Researcher: The target is a methyltransferase domain-containing protein from Bacillota, and the binder is a 73-residue minibinder.
Target sequence: MVQANQWNAGLYDAKMNFVSEYGKGLVDWLQPAPGESILDLGCGTGDLCAELSLAGAYVTGIDFSATMIEAARKKYPPFAFEVADAHTYRTDVSYNAVFSNAALHWMKRPAEVVETVWLALAPGGRFVAEFGGHGNCGQITKALRTALARRGISADERSPWYFPSIGEYTTLLEKQGFHVVFASHFDRPTVMADGDLGLSHWLNSFCSPFFAGLSSDDIQQVCREVTDILRPALFQEGHWVLDYKRIRVLAHKKSEKDTLQGGAVK
Starting binder sequence: MRGNWEGLSPAQRQELEDLDEAFAEFERDFLAELAALEAAGDGAARKIKFLTRHYAAVEYIIEERVEEIEDQA

Modelled complex:
């Protein structure tokens, strides 16, 4: 007869042994429990949905990009993925948690997204997110400003990103009614793949909004100028190290019981 | 439904055995929870849908890992 405590510990260890360590930090902060319904807001190709499912959660992933959702469905056919705009998404599911990793900085109407999260959560539910914060990619954006200004283009007017401070973002959360339990802003310098080509690949992948209306030759010249500006500071020992900065938050939607107990009047 | 284990290292065989045991326990837990939700009546329909989809998701991940290991032989 197998001891129940040994089986439970062994099952947990077996699940953790083959789960990728990539992305585990924020999942650890979420503390998913078996049987919880969790929304992955900005799920991309679904890898963190798979990690959440192995932790026992019932996961739904949403992403604005139909291309990302098509890839997620091919990679993880049995999973629930939806194309949805987080600014306006509504659901009749009452989730125990909303989880978002590396997605919210693409969403330029953050109060609307915060409302979406609030409405998707059951009372007592939680919101756990990590994304680009204030100063994220600051040297890269400064270099883009310089190169684009030479062409009469405002980089700031074209930026696709929302990089808030802790104060800016936690104020939005509190205005919606969230209780903010934790917020942190920290440096995460990140090594790019592909050696010397890493920055140019990154610019092509994420910076196309800055290049709208430019010819291919102009885009190549802007990217060369940005690369030349950044090389002394960001190219180290054959690799680009990008100046990522992240904000991480944990916030609660208080339950009806907690609200009544905490509602003392002076 | 197991594949070719003859070319696997002892560590690979141990991982396959661990996955098989973990999935068997997961399946027992799934069947117990499904039975409890079915007994609960109308208020459980959404939870049954989520539970069933969750089972399919975990089964898929485990089968993909098993195939990956077996292809290394």
């Amino acid at each position: 007869m197998v001891q129940a405590n040994q089986w439970n510990a062994g099952l947990y260890d077996a699940k953790m042994n083959f789960v990728s360590e990539y992305g585990k930090g924020l999942v650890d902060w979420l503390q998913p429990a078996p049987g919880e319904s969790i929304l992955d807001l900005g799920c991309g190709t679904g890898d963190l949905c798979a990690e959440l499912s192995l932790a026992g959660a019932y996961v739904t992933g949403i992403d604005f990009s139909a291309t990302m959702i098509e890839a997620a469905r091919k990679k993880y056919p049995p999973f629930a993925f939806e194309v949805a705009d987080a600014h306006t998404y509504r659901t009749d599911v009452s989730y125990n948690a909303v989880f978002s990793n590396a997605a919210l900085h693409w969403m330029k109407r953050p109060a609307e997204v915060v409302e979406t999260v609030w409405l998707a959560l059951a009372p007592g539910g939680r919101f756990v997110a990590e994304f680009g914060g204030h100063g994220n990619c600051g040297q890269i954006t400064k270099a883009l400003r310089t190169a684009l200004a030479r062409r009469g283009i405002s980089a700031d007017e074209r930026s696709p990103w929302y990089f808030p401070s802790i104060g800016e973002y936690t104020t939005l959360l509190e205005k919606q009614g969230f209780h903010v339990v934790f917020a942190s802003h920290f440096d995460r310098p990140t090594v790019m793949a592909d050696g010397d080509l890493g920055l140019s690949h990154w610019l092509n992948s994420f910076c196309s909004p800055f290049f709208a209306g430019l010819s291919s030759d102009d885009i190549q010249q802007v990217c060369r100028e940005v690369t030349d500006i950044l090389r002394p500071a960001l190219f180290q020992e054959g690799h680009w190290v990008l100046d990522y900065k992240r904000i991480r938050v944990l916030a609660h939607k208080k339950s009806e019981k907690d609200t009544l107990q905490g509602g003392a009047v002076k | 439904m197991r594949g070719n284990w003859e070319g696997l290292s002892p560590a690979q065989r141990q991982e396959l055995e661990d996955l098989d045991e973990a999935f068997a326990e997961f399946e027992r837990d799934f069947l117990a929870e499904l039975a409890a939700l079915e007994a609960a009546g109308d208020g459980a329909a959404r939870k049954i849908k989520f539970l069933t989809r969750h089972y399919a998701a975990v089964e898929y991940i485990i089968e993909e890992r098993v195939e990956e290991i077996e292809d290394q032989a």
Nothing here is measured: the structures are computed, and the effect of each mutation is inferred from how a structure prediction model rates the interface. The first mutant is I61L. I61 sits in the binder's second helix and packs against the target's F18, A50, L54 and F79. How would you classify the effect on binding?

Modeller: Increased, by the prediction, and plainly so. L61 keeps the target's A50, L54 and F79, gives up F18 and picks up Y76. The binder's R46 loses its hydrogen bond to the backbone of the target's D92 and its packing there. Isoleucine and leucine are equally greasy and about the same size, so the gain probably comes from how the side chain's shape fits this pocket. L61 goes into the working design.

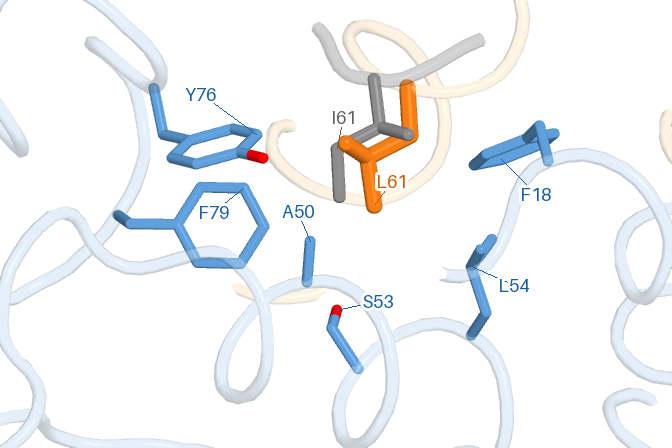
Close-up of I61L, with the old side chain in gray, the new one in orange and the target's F18, A50, S53, L54, Y76 and F79 in blue. Here and below, any dashes link polar atoms that lie close in one sampled model; the description keeps to bonds found in a majority of the models.

Researcher: Next is D29R, in the first helix. D29 packs against the target's W7, and the mutation swaps a negative charge for a positive one. Is it an upgrade over the working design?

Modeller: No, it's predicted to be a sideways move, so D29 stays. R29 still packs against W7. That contact seems not to depend much on the charge of the side chain making it.

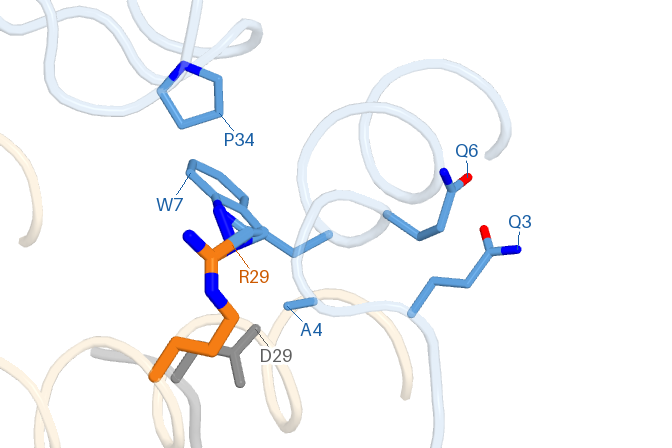
Close-up of D29R, with the target's Q3, A4, Q6, W7 and P34.

Researcher: Suppose someone swaps in L51I. L51 is in the second helix and only grazes the target's Y58. Is that an upgrade?

Modeller: More of a wash, according to the model, and L51 is kept. I51 packs more firmly on Y58, and R46 regains its hydrogen bond to the backbone of the target's D92. Those extra contacts don't turn into a better prediction, and the model gives no clear reason why.

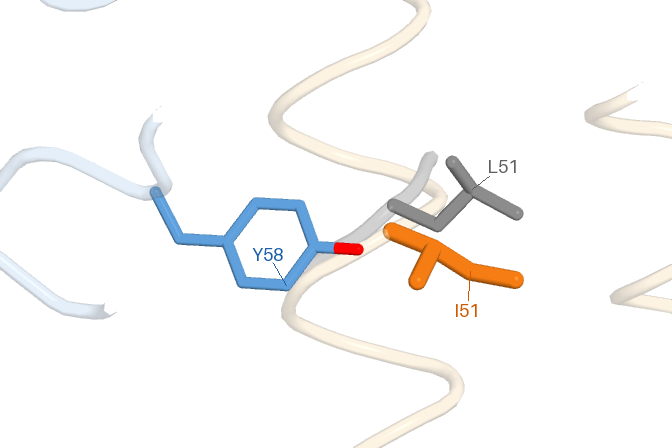
Close-up of L51I, with the target's Y58.

Researcher: Now a triple mutant: E15Q, A22L and L51V. E15 lightly touches the target's A14, A22 packs on its L11, and L51 grazes its Y58. How do you classify the effect?

Modeller: Unchanged, as predicted, so none of the three is carried forward. Q15 loses its faint contact, L22 reaches the target's G10 as well as L11, and V51 packs on Y58, as does the binder's K47. Small gains and losses may be cancelling out, but a combined mutant can't show that.

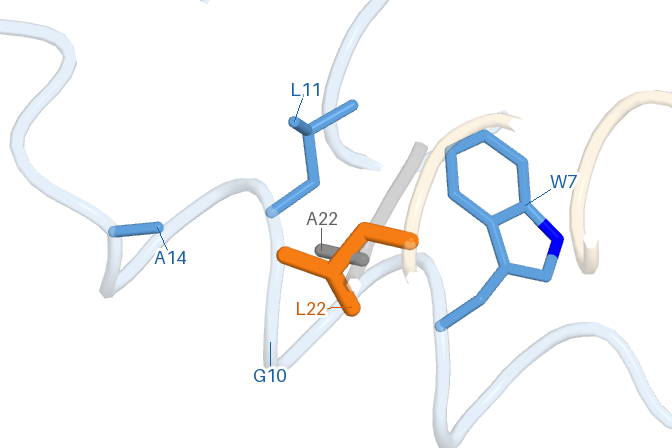
Close-up of A22L, with the target's W7, G10, L11 and A14.

Researcher: A57L is a single mutation in the second helix, where A57 packs on the target's F79. Does the larger greasy side chain make it an upgrade over the working design?

Modeller: No, it's a downgrade, and a large one in the prediction. The model no longer settles on a confident placement for the binder, so there are no new contacts to read. Leucine is much bulkier than alanine, and there is probably too little room for it against the target here. A57 stays.

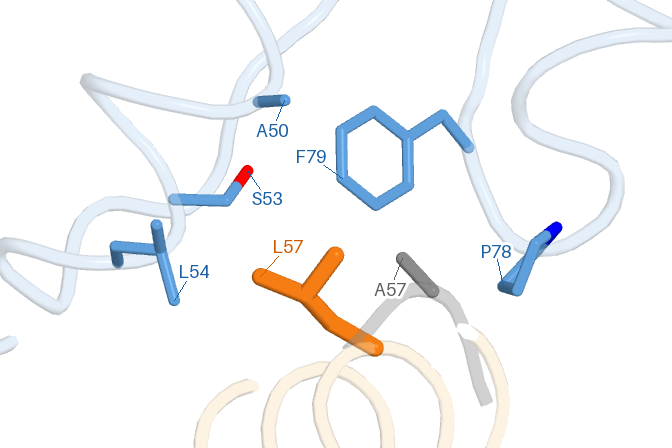
Close-up of A57L, with the target's A50, S53, L54, P78 and F79.

Researcher: Suppose someone swaps in A22F, F50A and A57N together. A22 packs on the target's L11, F50 on its Y58 and V93, and A57 on its F79. Would that be an upgrade?

Modeller: Yes, a plain upgrade in predicted binding. F22 now packs on the target's W7 as well as L11. A50 keeps Y58 but drops V93. N57 still packs on F79 and adds a side-chain hydrogen bond to that residue's backbone. The binder also shifts its pose, and its R53 gains a hydrogen bond to the backbone of the target's P78. An aromatic ring beside W7 and a polar group at 57 are both plausible contributors, but the three mutations came together, so none can claim the credit. All three join L61 in the working design.

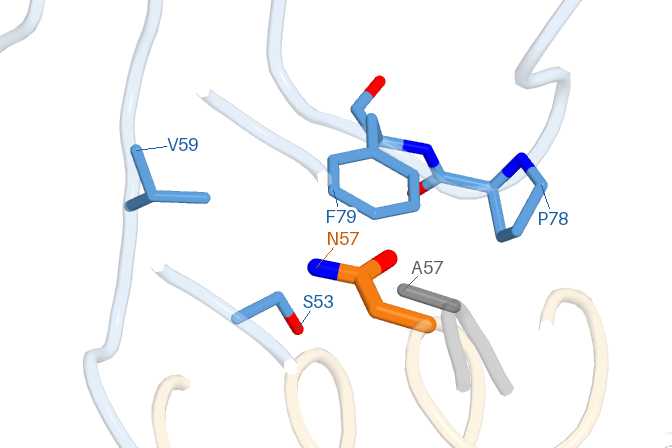
Close-up of A57N, with the target's S53, V59, P78 and F79.

Researcher: The next mutant carries D29N, F30Y and G43A. In the shifted pose none of the three old residues has a steady contact with the target; the first two are in the first helix and G43 is in the loop. What is the effect on binding?

Modeller: Decreased, and by a lot, in the model's estimate. The new residues make no steady contact either, yet the pose moves again. The contacts don't explain the drop. It could come from the binder's own fold, but that is a guess. The working design is unchanged.

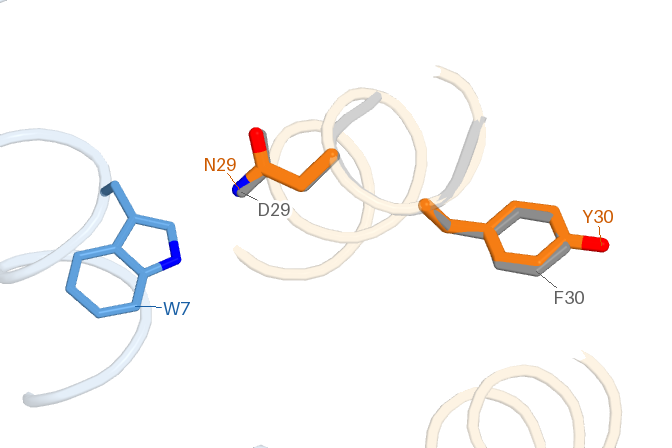
Close-up of D29N and F30Y, the old binder laid onto the new pose, with the target's W7.

Researcher: D29N comes back, this time with I62V and E68Q. D29 has no steady contact, I62 lightly touches the target's L54, and E68 lightly touches its F18. Is this an upgrade over the working design?

Modeller: No, the prediction makes it a sideways move, and none of the three is kept. V62 and Q68 lose those light touches, the pose shifts, and the binder's F22 reaches the target's Y12. Since N29 is tolerated here, D29N alone is an unlikely cause of the previous mutant's collapse.

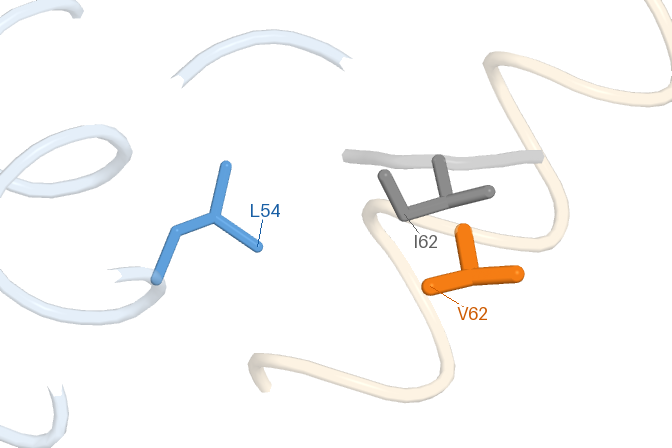
Close-up of I62V, with the target's L54.

Researcher: Suppose someone swaps in F22Y, F23Y and L61N. F22 packs on the target's W7 and L11, F23 has no steady contact, and L61 packs on the target's A50, L54, Y76 and F79. Better or worse?

Modeller: A downgrade, with predicted binding far weaker and no confident placement. The likeliest strain is N61, which puts a polar side chain where a greasy one sat among mostly greasy neighbours. The other two mutations could share the blame. F22, F23 and L61 stay.

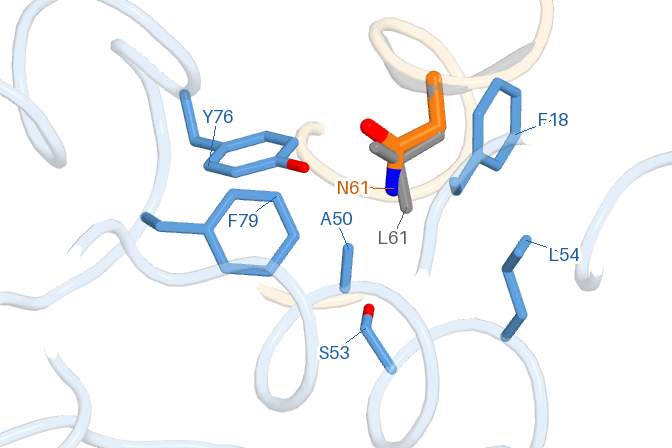
Close-up of L61N, the variant laid onto the earlier design's pose, with the target's F18, A50, S53, L54, Y76 and F79.

Researcher: A56L is a single mutation in the second helix, next to N57. A56 only brushes the target's P78. How do you classify it?

Modeller: Decreased, again by a large margin in the prediction. L56 brushes P78 just as A56 did, but the whole pose shifts. The added bulk probably forces the binder to sit differently. A56 stays.

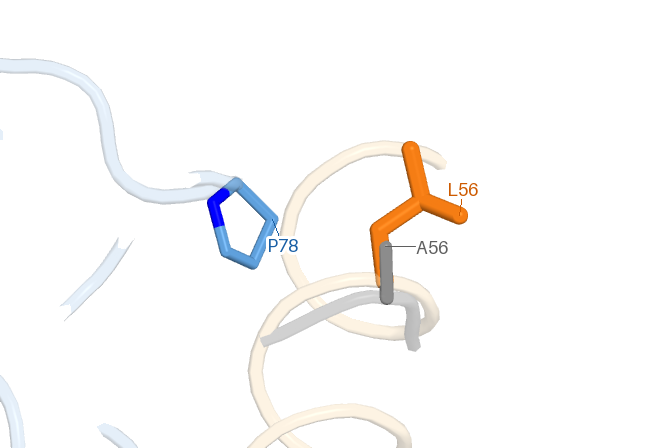
Close-up of A56L, with the target's P78.

Researcher: E68Q now comes alone. E68 sits towards the end of the second helix and lightly touches the target's F18. Is losing its charge an upgrade over the working design?

Modeller: No, a sideways move, by the prediction. Q68 has no steady contact with the target, and so faint a touch was probably worth little. E68 is retained.

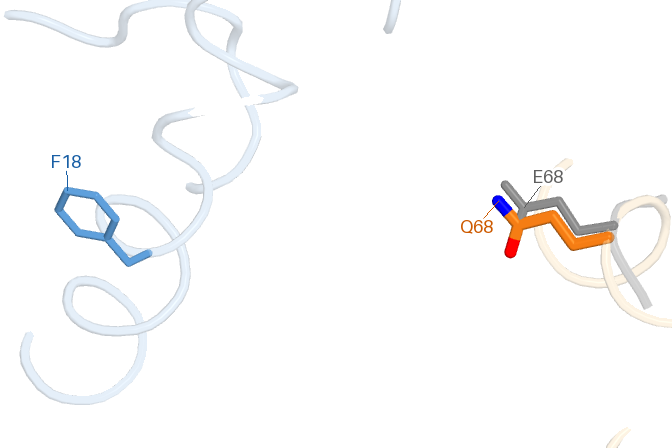
Close-up of E68Q, with the target's F18.

Researcher: Suppose someone swaps in K47R, also in the second helix. K47 has no steady contact in the working design. Does it help?

Modeller: It's expected to be a wash. R47 finds no steady contact either, and the positive charge is the same, so little changes. K47 stays.

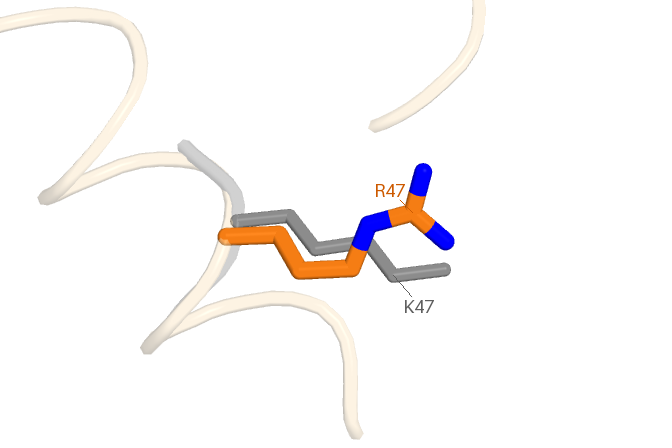
Close-up of K47R, with no target residue close enough to be drawn.

Researcher: Another triple mutant: D18K, H54M and N57Q. D18 packs on the target's W7. H54 packs on its S53, G56 and Y58 and hydrogen-bonds to the backbone of its A57. N57 packs on F79 and hydrogen-bonds to that residue's backbone. What is the effect?

Modeller: Decreased, and severely, in the model's view, with no confident placement left. One likely factor is that methionine can't replace the hydrogen bond made by the H54 side chain. The mutant doesn't separate that from the other two mutations. All three original residues stay.

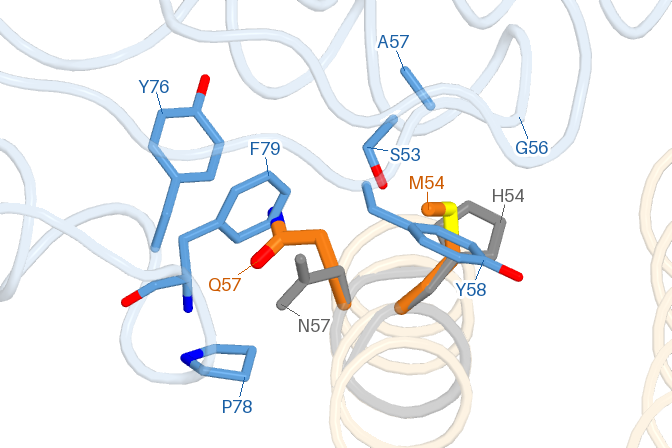
Close-up of H54M and N57Q, the variant laid onto the earlier design's pose, with the target's S53, G56, A57, Y58, Y76, P78 and F79.

Researcher: Next, Q14M, E25F and R65N. Q14 has no steady contact, E25 lightly touches the target's W7, and R65 packs on its F18. Is this an upgrade over the working design?

Modeller: No, a downgrade, and a large one as predicted. The binder again has no confident placement. Asparagine is much shorter than arginine, so N65 may not reach F18, but the two greasy replacements could matter as much. The working design stands.

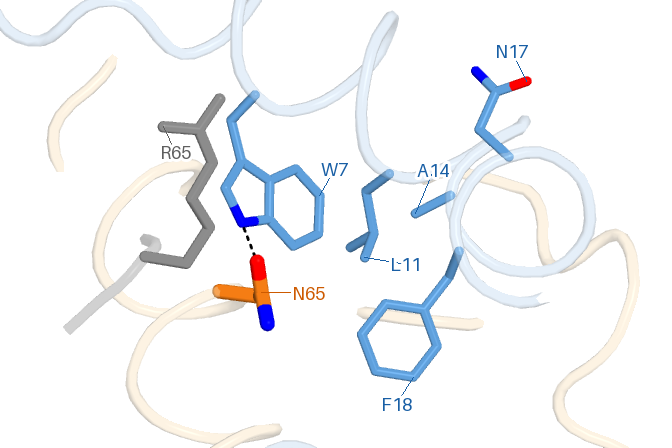
Close-up of R65N, with the target's W7, L11, A14, N17 and F18.

Researcher: Suppose someone swaps in F22Y, N57L and Y60F. F22 packs on the target's W7 and L11, and N57 holds F79 by packing and a backbone hydrogen bond. Y60 packs on K75, Y76, P77 and P78 and hydrogen-bonds to the backbone of K75. Is that an upgrade?

Modeller: No, a steep downgrade in predicted binding, without a confident pose. L57 is a likely contributor, since leucine at 57 fared just as badly alone, before N57 came in. F60 also lacks the hydroxyl that let Y60 hydrogen-bond through its side chain. The shares can't be divided, and nothing is carried forward.

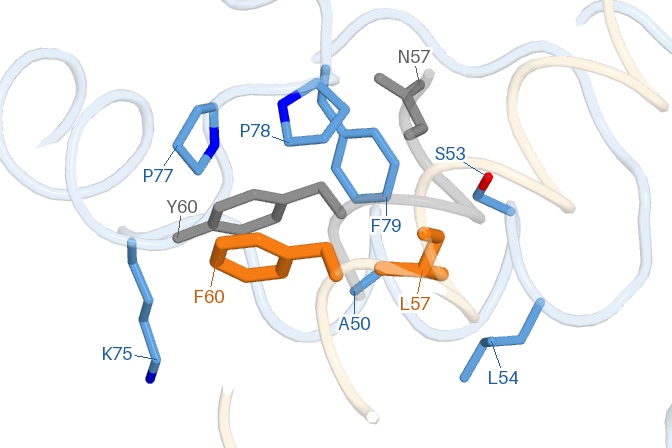
Close-up of Y60F and N57L, with the target's A50, S53, L54, K75, P77, P78 and F79.

Researcher: Now A50S, L61F and E68I. The binder's A50 packs on the target's Y58, L61 on the target's A50, L54, Y76 and F79, and E68 lightly touches F18. How do you classify the effect?

Modeller: Decreased, by a wide margin in the prediction, and the placement is lost. F61 is bulkier than leucine and may overfill its pocket, though the other two mutations can't be cleared. A50, L61 and E68 stay.

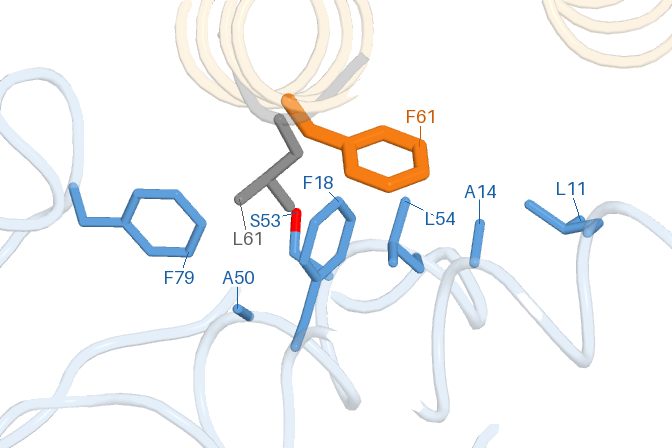
Close-up of L61F, the variant laid onto the earlier design's pose, with the target's L11, A14, F18, A50, S53, L54 and F79.

Researcher: Then T52K, in the second helix, where T52 has no steady contact with the target. Is it an upgrade over the working design?

Modeller: No, a sideways move, as modelled. K52 has no steady contact either, so a longer, charged side chain seems to make no difference here. T52 stays.

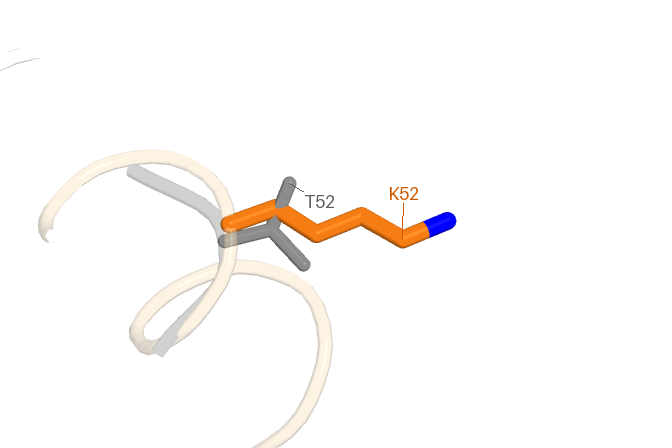
Close-up of T52K, with no target residue close enough to be drawn.

Researcher: That was the last mutant. Where does the working design end up?

Modeller: The best design is the start plus I61L, A22F, F50A and A57N. It is predicted to bind far better than the start, with a confident interface.
Final binder sequence: MRGNWEGLSPAQRQELEDLDEFFAEFERDFLAELAALEAAGDGAARKIKALTRHYANVEYLIEERVEEIEDQA

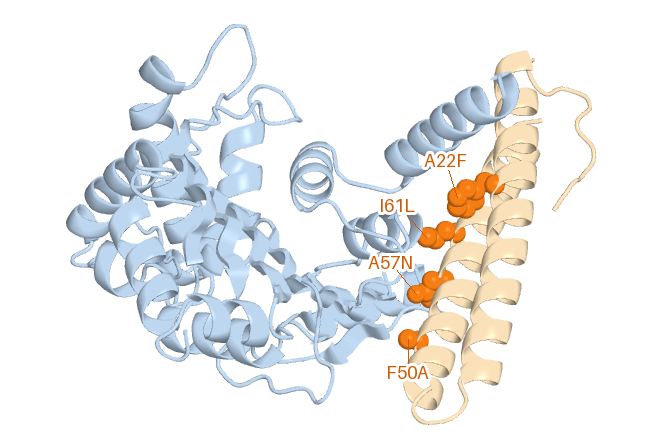
The whole final complex, with the target in pale blue, the binder in pale orange and the side chains that differ from the start as orange spheres.

Researcher: So what does this target want from a binder?

Modeller: The predictions favor two helices with different jobs. The first lies against the target's W7 and L11, through D18, L19, E21 and F22. Phenylalanine at 22 belongs to the improved set, while both mutants with tyrosine there fail, though always in company.

The second helix carries most of the interface. Position 61 wants a mid-sized greasy side chain: leucine beats isoleucine on its own, while asparagine and phenylalanine appear only in failing combinations. Position 57 wants something compact. Asparagine fits and can hydrogen-bond to the backbone of F79, leucine fails even alone, and glutamine fails in company. H54 and Y60 combine packing with side-chain hydrogen bonds to the target's backbone, and the mutants that remove those bonds do badly, again alongside other mutations. R53 bonds to the backbone of P78, and R65 covers F18.

What to avoid is bulk where the helix runs close to the target, most clearly leucine at 56 or 57. Positions 47 and 52, which have no steady contact, tolerate the single mutations tried, so they offer freedom but little predicted gain. Lack of contact is no guarantee of safety, though: the mutant with D29N, F30Y and G43A fails without touching the target at any of the three.